# Side-chain changes in a minibinder for an ERAP1-like C-terminal domain-containing protein

The target is a bacterial ERAP1-like C-terminal domain-containing protein.

Target sequence: MVAGLPLSEADRIALVSGLALRGVEGSERRLDEQEGDIENADRLARFRFIRPSLSQSREAREALFMSFTDVENRAIEPWVLEAMDNLHSPLRGGSSQLIRPALDLLQEIQETGDIFFPGRWLDATIGGYQSEEAAREVRNFLIDNPELSIRLRNKVLQSADHLLRLNPQN

Starting binder: MSDEEEIRRIIETARYVVLVPRIPGDPDHALVIYVDESGELKWAPIRREIALRYRDEILRKFGVDFPVLSD

The predicted pose of the binder on its target:
């Protein structure tokens, strides 16, 4: 029963979300209860938007990501970035299958979003990984896209600097 | 049951534990939030000095780095 917990509404949301990211049993029930308990309308709308990113269902998480291929679904960039952080969270071991699709959107993200959005999109996509697999995905993207502008290429390399240093090529 | 016995039992049996080092309005206690063996979310106020002695063990076993919840 989360409602009796001596925490603010925002802190309760953070707790329930963190438990979901870590895969602690009962997460869907706790998310349902939290959604029903949120009184602030803006906070509720944000929670509903982000909630599929917290799902234990790979299908639900991937469906949310795929919705971001539509520019209308990216209108509230801070909510999109929070969802992307959850999708790629190291707390769940990431979602490495979503790295390449997120990188493939980079050009459209640059063309349709806030001037800072591409860098933040990249940080949300790459920043939580340390694995060789993730490093390989970034390198393969760069190889496959030689026409990527130097500005965007440098943004990718900047966001991936830690990852590539942890996983040097032979 | 003493606070020491209670926090040890929680750490030994819970599926997950989060330590909130300070409860707003109650400076003498930390809040131990946990998911019990049945998956139910529970919490216990534990004297702060006692709870903090177990902070490193909780972090090692559960790997929790939640943001500091309300001060």
């Amino acid at each position: 029963m989360v409602a009796g917990l001596p925490l603010s509404e925002a802190d309760r949301i953070a707790l329930v979300s963190g438990l979901a990211l870590r895969g602690v049993e009962g997460s869907e029930r706790r998310l349902d209860e939290q959604e029903g308990d949120i009184e602030n309308a803006d906070r509720l709308a944000r929670f509903r938007f982000i909630r599929p990113s917290l799902s234990q269902s790979r299908e639900a998480r991937e469906a949310l990501f795929m919705s971001f291929t539509d520019v209308e679904n990216r209108a509230i960039e801070p909510w999109v970035l929070e969802a992307m952080d959850n999708l790629h969270s190291p707390l769940r071991g990431g979602s490495s299958q979503l790295i390449r699709p997120a990188l493939d959107l980079l050009q459209e993200i640059q063309e349709t979003g806030d001037i800072f959005f591409p860098g933040r999109w990249l940080d949300a996509t790459i920043g939580g990984y340390q694995s060789e697999e993730a490093a390989r995905e970034v390198r393969n993207f760069l190889i496959d896209n030689p026409e990527l502008s130097i500005r965007l290429r440098n943004k990718v390399l900047q966001s991936a600097d830690h990852l590539l240093r942890l996983n040097p090529q032979n | 049951m003493s606070d020491e016995e209670e926090i040890r039992r929680i750490i030994e049996t819970a599926r997950y534990v989060v330590l909130v080092p300070r409860i707003p309005g109650d400076p003498d206690h930390a809040l131990v939030i946990y998911v019990d063996e049945s998956g139910e979310l529970k919490w216990a106020p534990i004297r702060r000095e006692i709870a903090l002695r177990y902070r490193d063990e909780i972090l090692r076993k559960f790997g929790v780095d939640f943001p500091v919840l309300s001060d």

All structures and effects described here come from computational prediction, not from measurement.

## Round 1: D71→Q

The predicted effect of D71→Q on binding is strongly favorable. Neither residue at this binder loop position holds a steady contact, but binder L31 now packs against target L7, and the backbone of binder D65 hydrogen-bonds to target R22. Removing a negative charge may help, since neighboring L69 and S70 meet the acidic target D11. The variant becomes the template, the best design so far and the base for further changes.

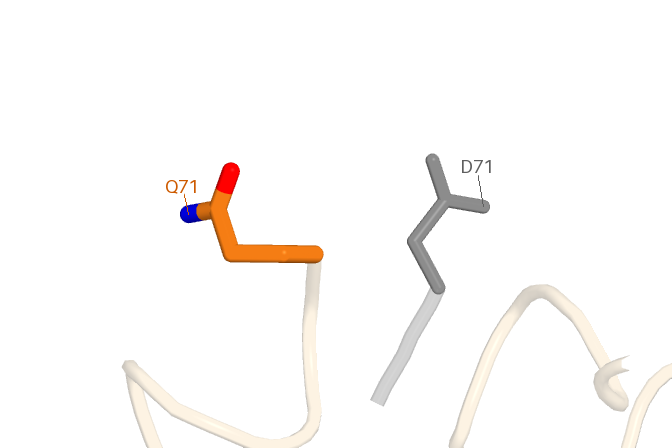
D71→Q, old side chain gray and new orange, with no target residue (blue in the close-ups) near enough to draw. Here and below, any dashes link polar atoms that lie close in one sampled model; the text goes by what most predictions agree on, which may be fewer bonds.

## Round 2: I33→L and V35→L

Following I33→L and V35→L, predicted binding is sharply reduced. In the template's second strand, I33 rests on target L5, L7 and L15, and V35 on target V24. The variant has no reliable placement. Leucine is equally hydrophobic but lacks the β-branching that suits a strand, so shape may matter at either position.

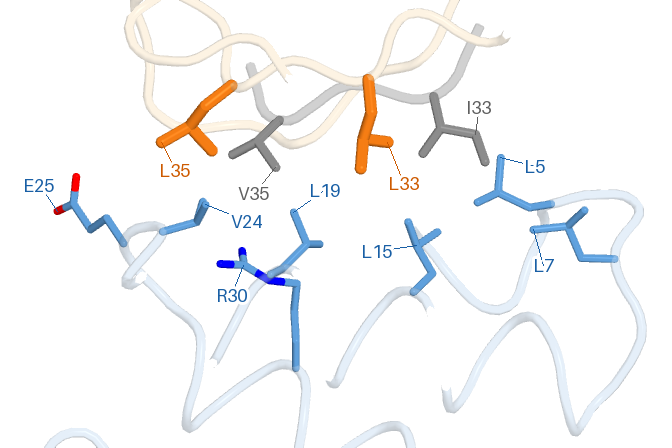
I33→L and V35→L with target L5, L7, L15, L19, V24, E25 and R30.

## Round 3: L69→I

Per the model, L69→I probably lowers affinity a great deal. Binder L69 packs from its loop against target D11 and L15, whereas isoleucine makes no lasting contact, and the bond from binder D65 to target R22 also disappears. The two side chains are isomers, which suggests that this site reads shape closely.

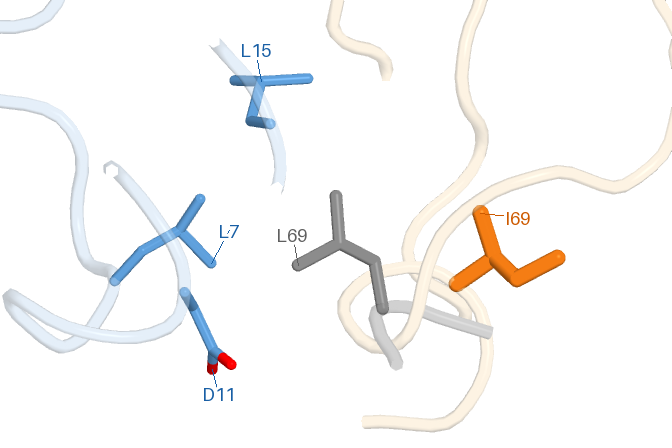
L69→I with target L7, D11 and L15.

## Round 4: P67→E and Q71→E

The variant with P67→E and Q71→E is predicted to be a far worse binder than the template. Neither original residue contacts the target steadily, and the new complex is too uncertain to interpret. Q71→E restores the charge removed in round 1, a plausible liability near target D11, but it is not tested alone.

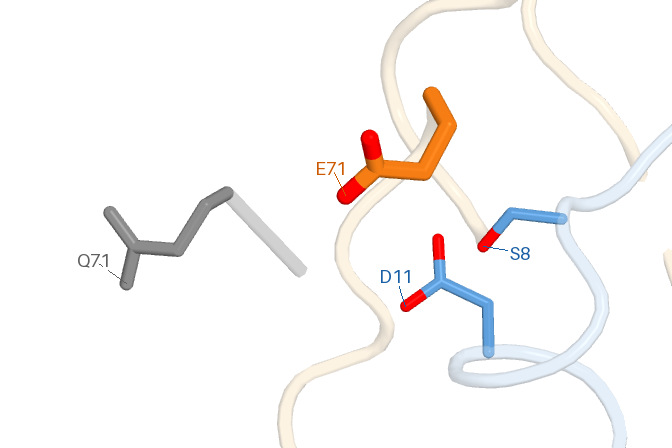
Q71→E, overlaid on the template's pose, with target S8 and D11.

## Round 5: E40→L and F66→L

Together, E40→L and F66→L greatly weaken modelled binding. Binder E40 only grazes target R29, while F66, in the fourth strand, lies across L15, G18, L19 and R22 of a target helix. No dependable pose emerges. Glycine leaves room on a helix surface that a flat ring can cover, so the smaller leucine may fit less well, though the loss of E40 could also contribute.

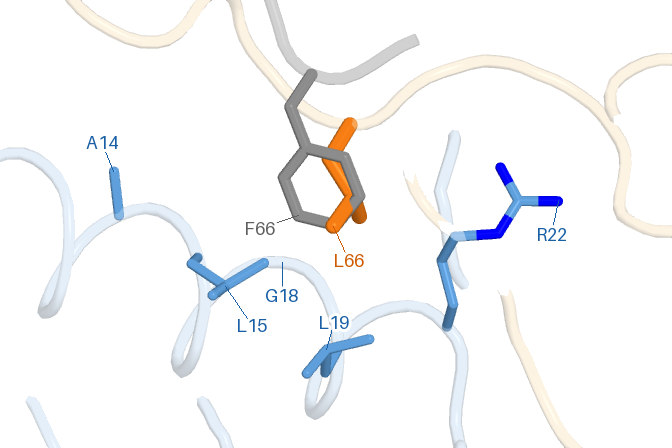
F66→L with target A14, L15, G18, L19 and R22.

## Round 6: V35→F and E40→F

Under V35→F and E40→F, interaction with the target is expected to be strongly disfavored. The template's V35 makes a compact contact with target V24, and its E40 skims target R29. The variant cannot be placed with confidence. Two large rings may crowd this edge of the interface.

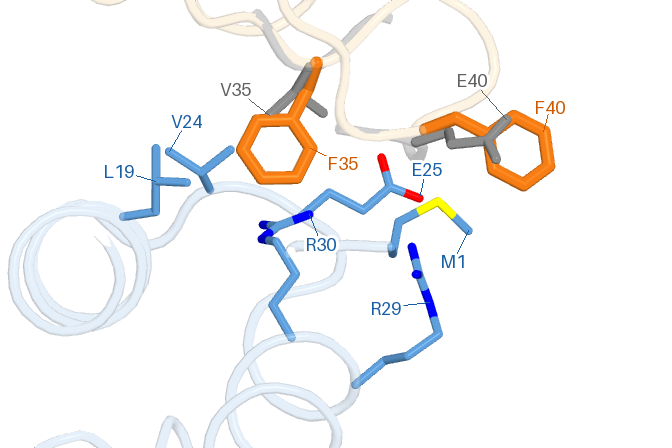
V35→F and E40→F, overlaid on the template's pose, with target M1, L19, V24, E25, R29 and R30.

## Round 7: L59→R and V64→P

The computed effect of L59→R with V64→P is favorable, and both enter the template. Position 59, in the binder's second helix, has no steady contact before or after. P64 keeps valine's backbone hydrogen bond to target R22 and adds packing on target L91. Proline may stiffen this loop usefully, although the credit cannot be divided.

The pose shifts. Binder L41 gains target L15 and L19, and binder W43 hydrogen-bonds to the backbone of target L5. Binder Y16 gives up its hydrogen bond to target R22, and binder L31 leaves target P6 and L7.

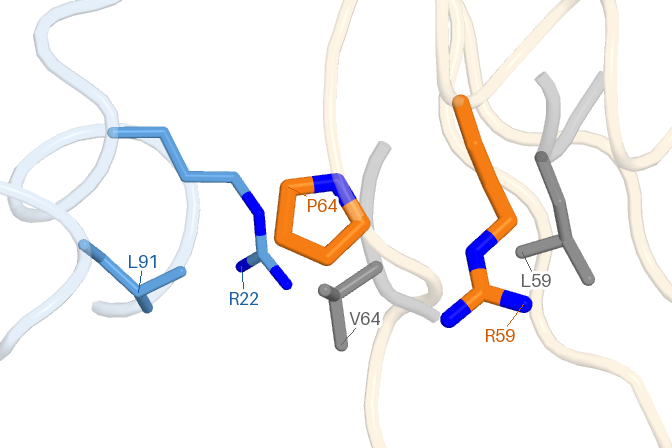
V64→P and L59→R with target R22 and L91.

## Round 8: L31→M, F66→D and S70→H

After L31→M, F66→D and S70→H, predicted binding falls steeply. In the template, L31 touches target L5, F66 covers target A14, L15, G18 and R22, and S70 hydrogen-bonds to target D11 through both backbone and side chain. No credible pose remains. Placing aspartate on a largely nonpolar surface is a likely cost, as is losing the serine hydroxyl.

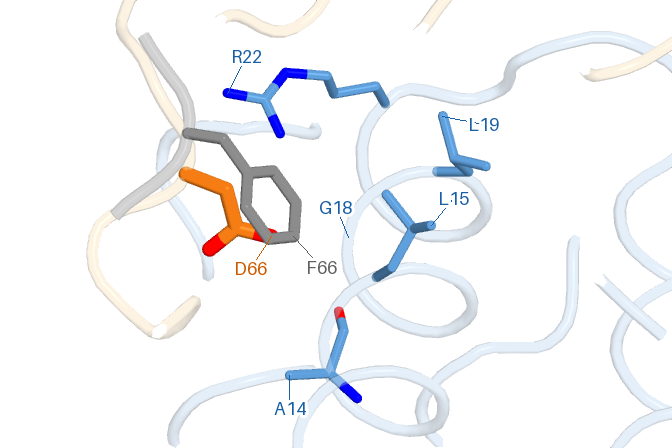
F66→D with target A14, L15, G18, L19 and R22.

## Round 9: I23→E, P67→E and Q71→E

The model suggests that I23→E, P67→E and Q71→E lower affinity severely. Binder I23 packs from a loop on target L5, P67 brushes target R22, and Q71 brushes target S8 and D11. The variant's position is unresolved. Carboxylates beside a leucine and an aspartate seem poor matches, but this set contains the pair from round 4, so it says little about I23 itself.

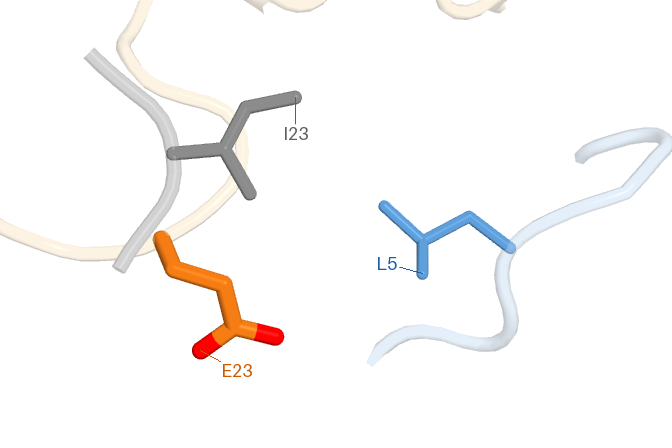
I23→E, overlaid on the template's pose, with target L5.

## Round 10: I33→V

The I33→V variant is predicted to bind about as well as the template. Valine keeps the β-branch and the contact with target L15. Binder W43 loses that same leucine, while binder L31 gains target L7. The extra carbon of isoleucine appears dispensable here, and the template retains I33.

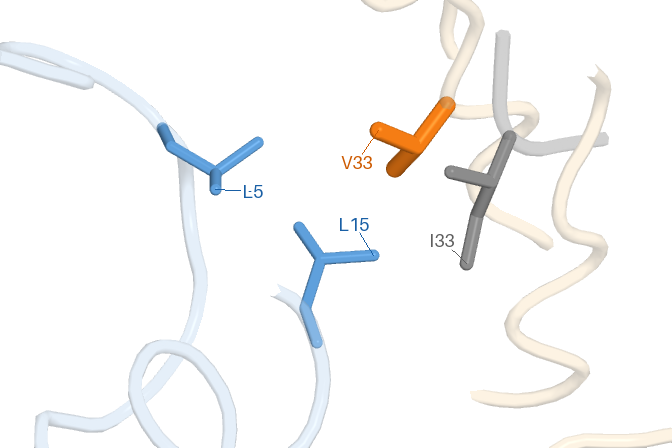
I33→V with target L5 and L15.

## Round 11: D65→P and F66→L

What D65→P and F66→L do to predicted binding is reduce it. The backbone hydrogen bond from binder D65 to target R22 dwindles to a faint touch. Binder L66 still meets target L15, G18 and R22 but misses A14. In the shifted pose, binder Y16 and L31 recover contacts while L41 and W43 lose some. Either a constrained backbone or the missing ring could account for the decline.

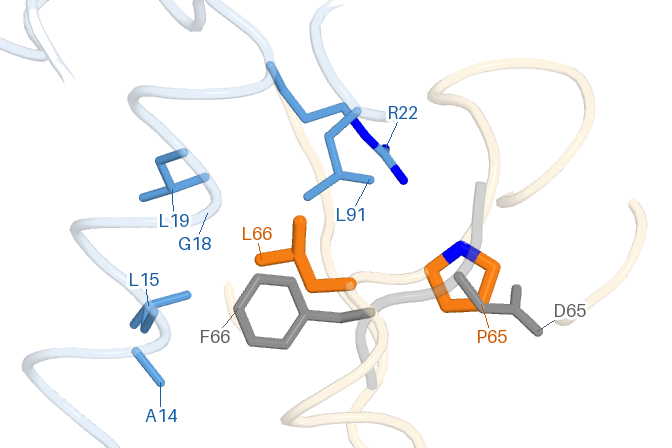
F66→L and D65→P with target A14, L15, G18, L19, R22 and L91.

## Round 12: P45→R and P64→V

With P45→R and P64→V, the modelled interaction is disfavored. R45, in the binder's third strand, just reaches target P6, where proline had no steady contact. V64 keeps the backbone bond to target R22 but loses target L91. The pose moves, and binder W43 lets go of target L5, L7 and L15. This partly reverses round 7, consistent with a useful role for P64.

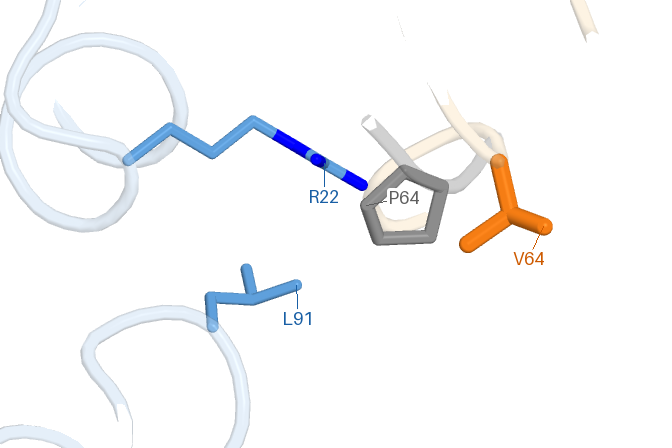
P64→V with target R22 and L91.

## Round 13: L69→M

The predicted effect of L69→M is strongly unfavorable. Binder L69 sits against target D11, whereas the longer methionine packs on target L7 and L15. As the pose shifts, binder L41 and W43 lose contacts, though Y16, L31 and V35 gain some. With round 3, this suggests that leucine's particular shape seats the loop, and hydrophobicity alone is insufficient.

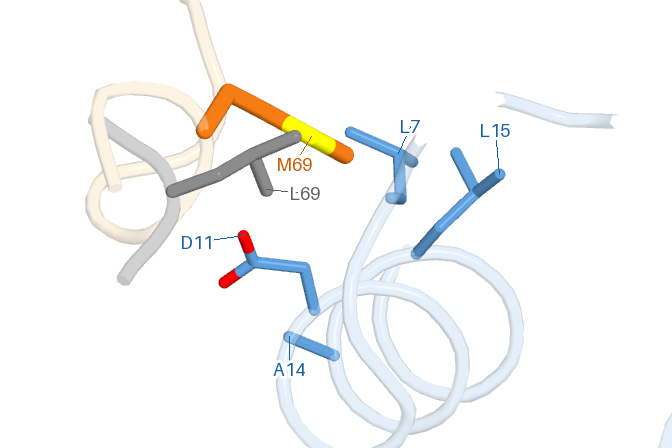
L69→M with target L7, D11, A14 and L15.

## Round 14: P24→E and P45→R

Following P24→E and P45→R, computed binding is enhanced, and both join the template. Binder loop position 24 has no steady contact in either form, and R45 only skims target P6. The binder resettles: Y16 hydrogen-bonds to target R22, V18 meets target L15 and L31 meets target P6, while L41 loses target L15, L19 and R30.

These contacts do not readily explain the gain, since the Y16 bond also returns in rounds 11 to 13. Still, R45 is evidently tolerated here, which points toward P64→V as the cost in round 12.

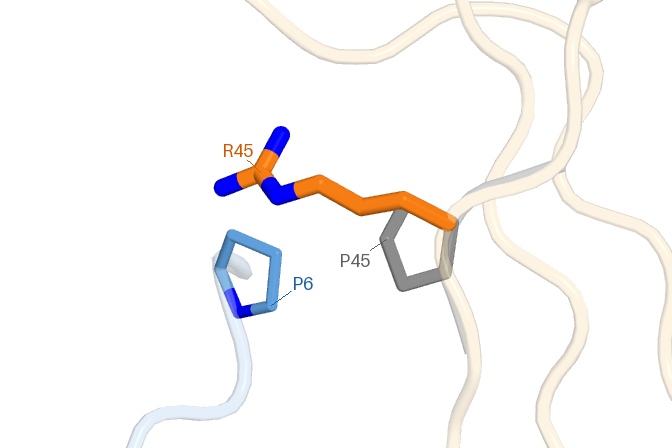
P45→R, with the old binder overlaid on the new pose, beside target P6.

## Round 15: I7→L, I58→L and P67→E

Per the model, I7→L, I58→L and P67→E probably boost affinity, and all three are carried forward. The two helical positions make no steady target contact. E67 lightly touches target R22, a compatible charge. In a shifted pose, binder V20 and I33 gain target L7, and binder Y16 trades target V24 for G18, while binder G39 and L41 each lose a contact.

No single change can claim the gain. Because P67→E is accommodated here, Q71→E becomes the likelier liability in rounds 4 and 9.

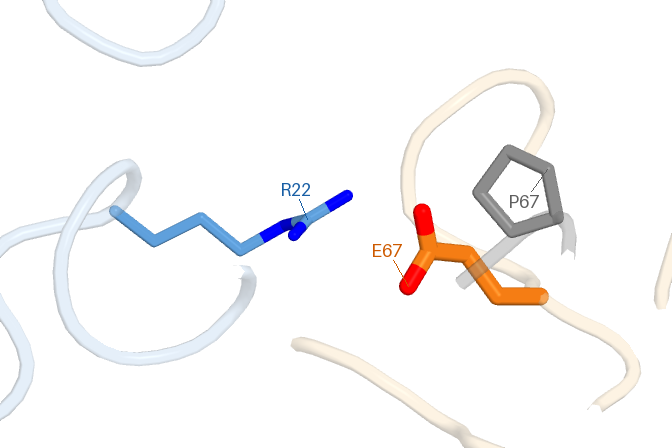
P67→E with target R22.

## Round 16: Y16→W, I33→Y and E67→D

The variant with Y16→W, I33→Y and E67→D is expected to bind far worse than the template. Y16, in the binder's first strand, packs on target G18, L19 and R22 and hydrogen-bonds to the arginine. Binder I33 meets target L7 and L15, and E67 grazes target R22. No trustworthy pose is found. Larger rings may overfill the center of the interface, and tryptophan lacks tyrosine's hydroxyl.

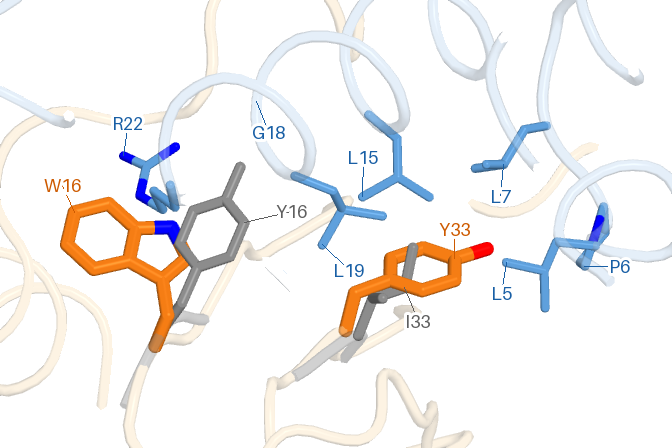
Y16→W and I33→Y, overlaid on the template's pose, with target L5, P6, L7, L15, G18, L19 and R22.

## Round 17: V35→D and G39→A

Combined, V35→D and G39→A cut predicted binding drastically. Binder V35 packs on target V24, and G39 lightly touches it. The variant's placement is uncertain. Aspartate would put a charge against a nonpolar residue and near target E25, while alanine may strain a backbone suited to glycine.

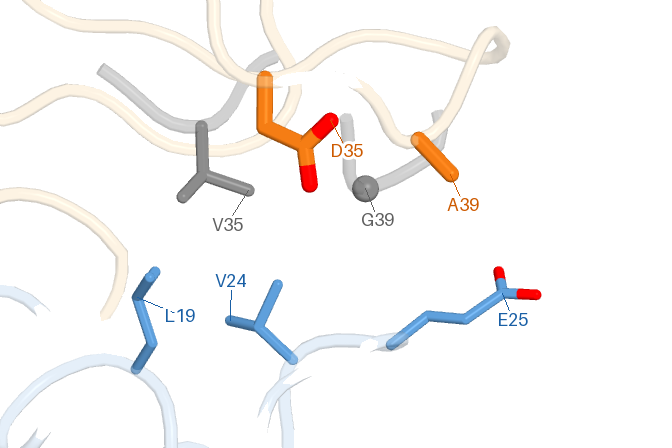
V35→D and G39→A with target L19, V24 and E25.

## Round 18: L31→A

Under L31→A, the modelled interaction is essentially unaffected. Binder L31 covers target P6 and L7, whereas alanine meets target L5. Binder I33 loses target L7, but binder I23 gains target L5, and binder L41 and W43 gain target V2. The surrounding contacts seem to compensate for the smaller side chain. The template keeps L31.

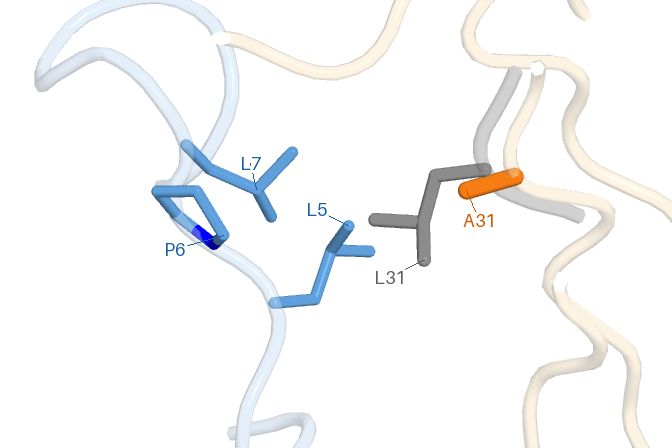
L31→A with target L5, P6 and L7.

## What the predictions favor

The best design comes from round 15 and carries I7→L, P24→E, P45→R, I58→L, L59→R, V64→P, P67→E and D71→Q. It is predicted to bind far better than the start, with a confidently modelled interface.

Final binder: MSDEEELRRIIETARYVVLVPRIEGDPDHALVIYVDESGELKWARIRREIALRYRDELRRKFGPDFEVLSQ

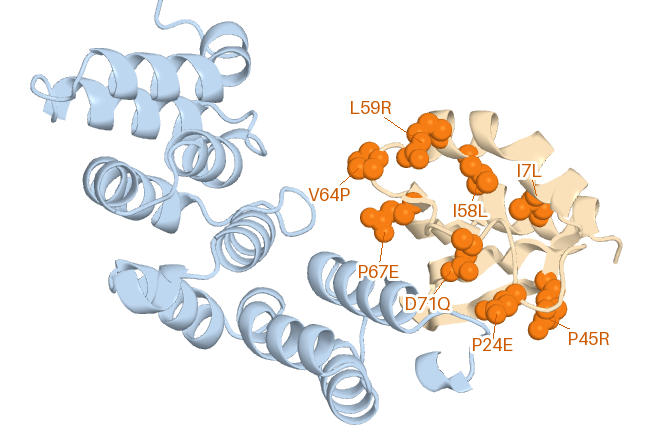
The final complex, with the target pale blue, the binder pale orange and side chains that differ from the start as orange spheres.

The predictions favor a hydrophobic binder face over the target's L5–L7 loop, helical L15 and L19, and V24. Binder V20, I23, L31, I33, V35, L41 and W43 supply it. Position 33 accepts isoleucine or valine, and position 31 tolerates alanine. Every replacement of V35 fares badly, though always alongside another change.

Target R22 is the polar focus, taking a hydrogen bond from binder Y16, a backbone bond from P64 and a salt bridge from D65. Binder F66 is not among the final design's main contacts, yet every variant replacing it does worse, so its ring is prudent to keep. Near target D11, the model prefers leucine at binder position 69 and neutral glutamine at 71.

The changes to avoid are isoleucine or methionine at 69 and an acid at 71. With less certainty, because they are tested only in combination, the predictions also disfavor bulkier rings at 16, 33 and 35, and carboxylates on the nonpolar face.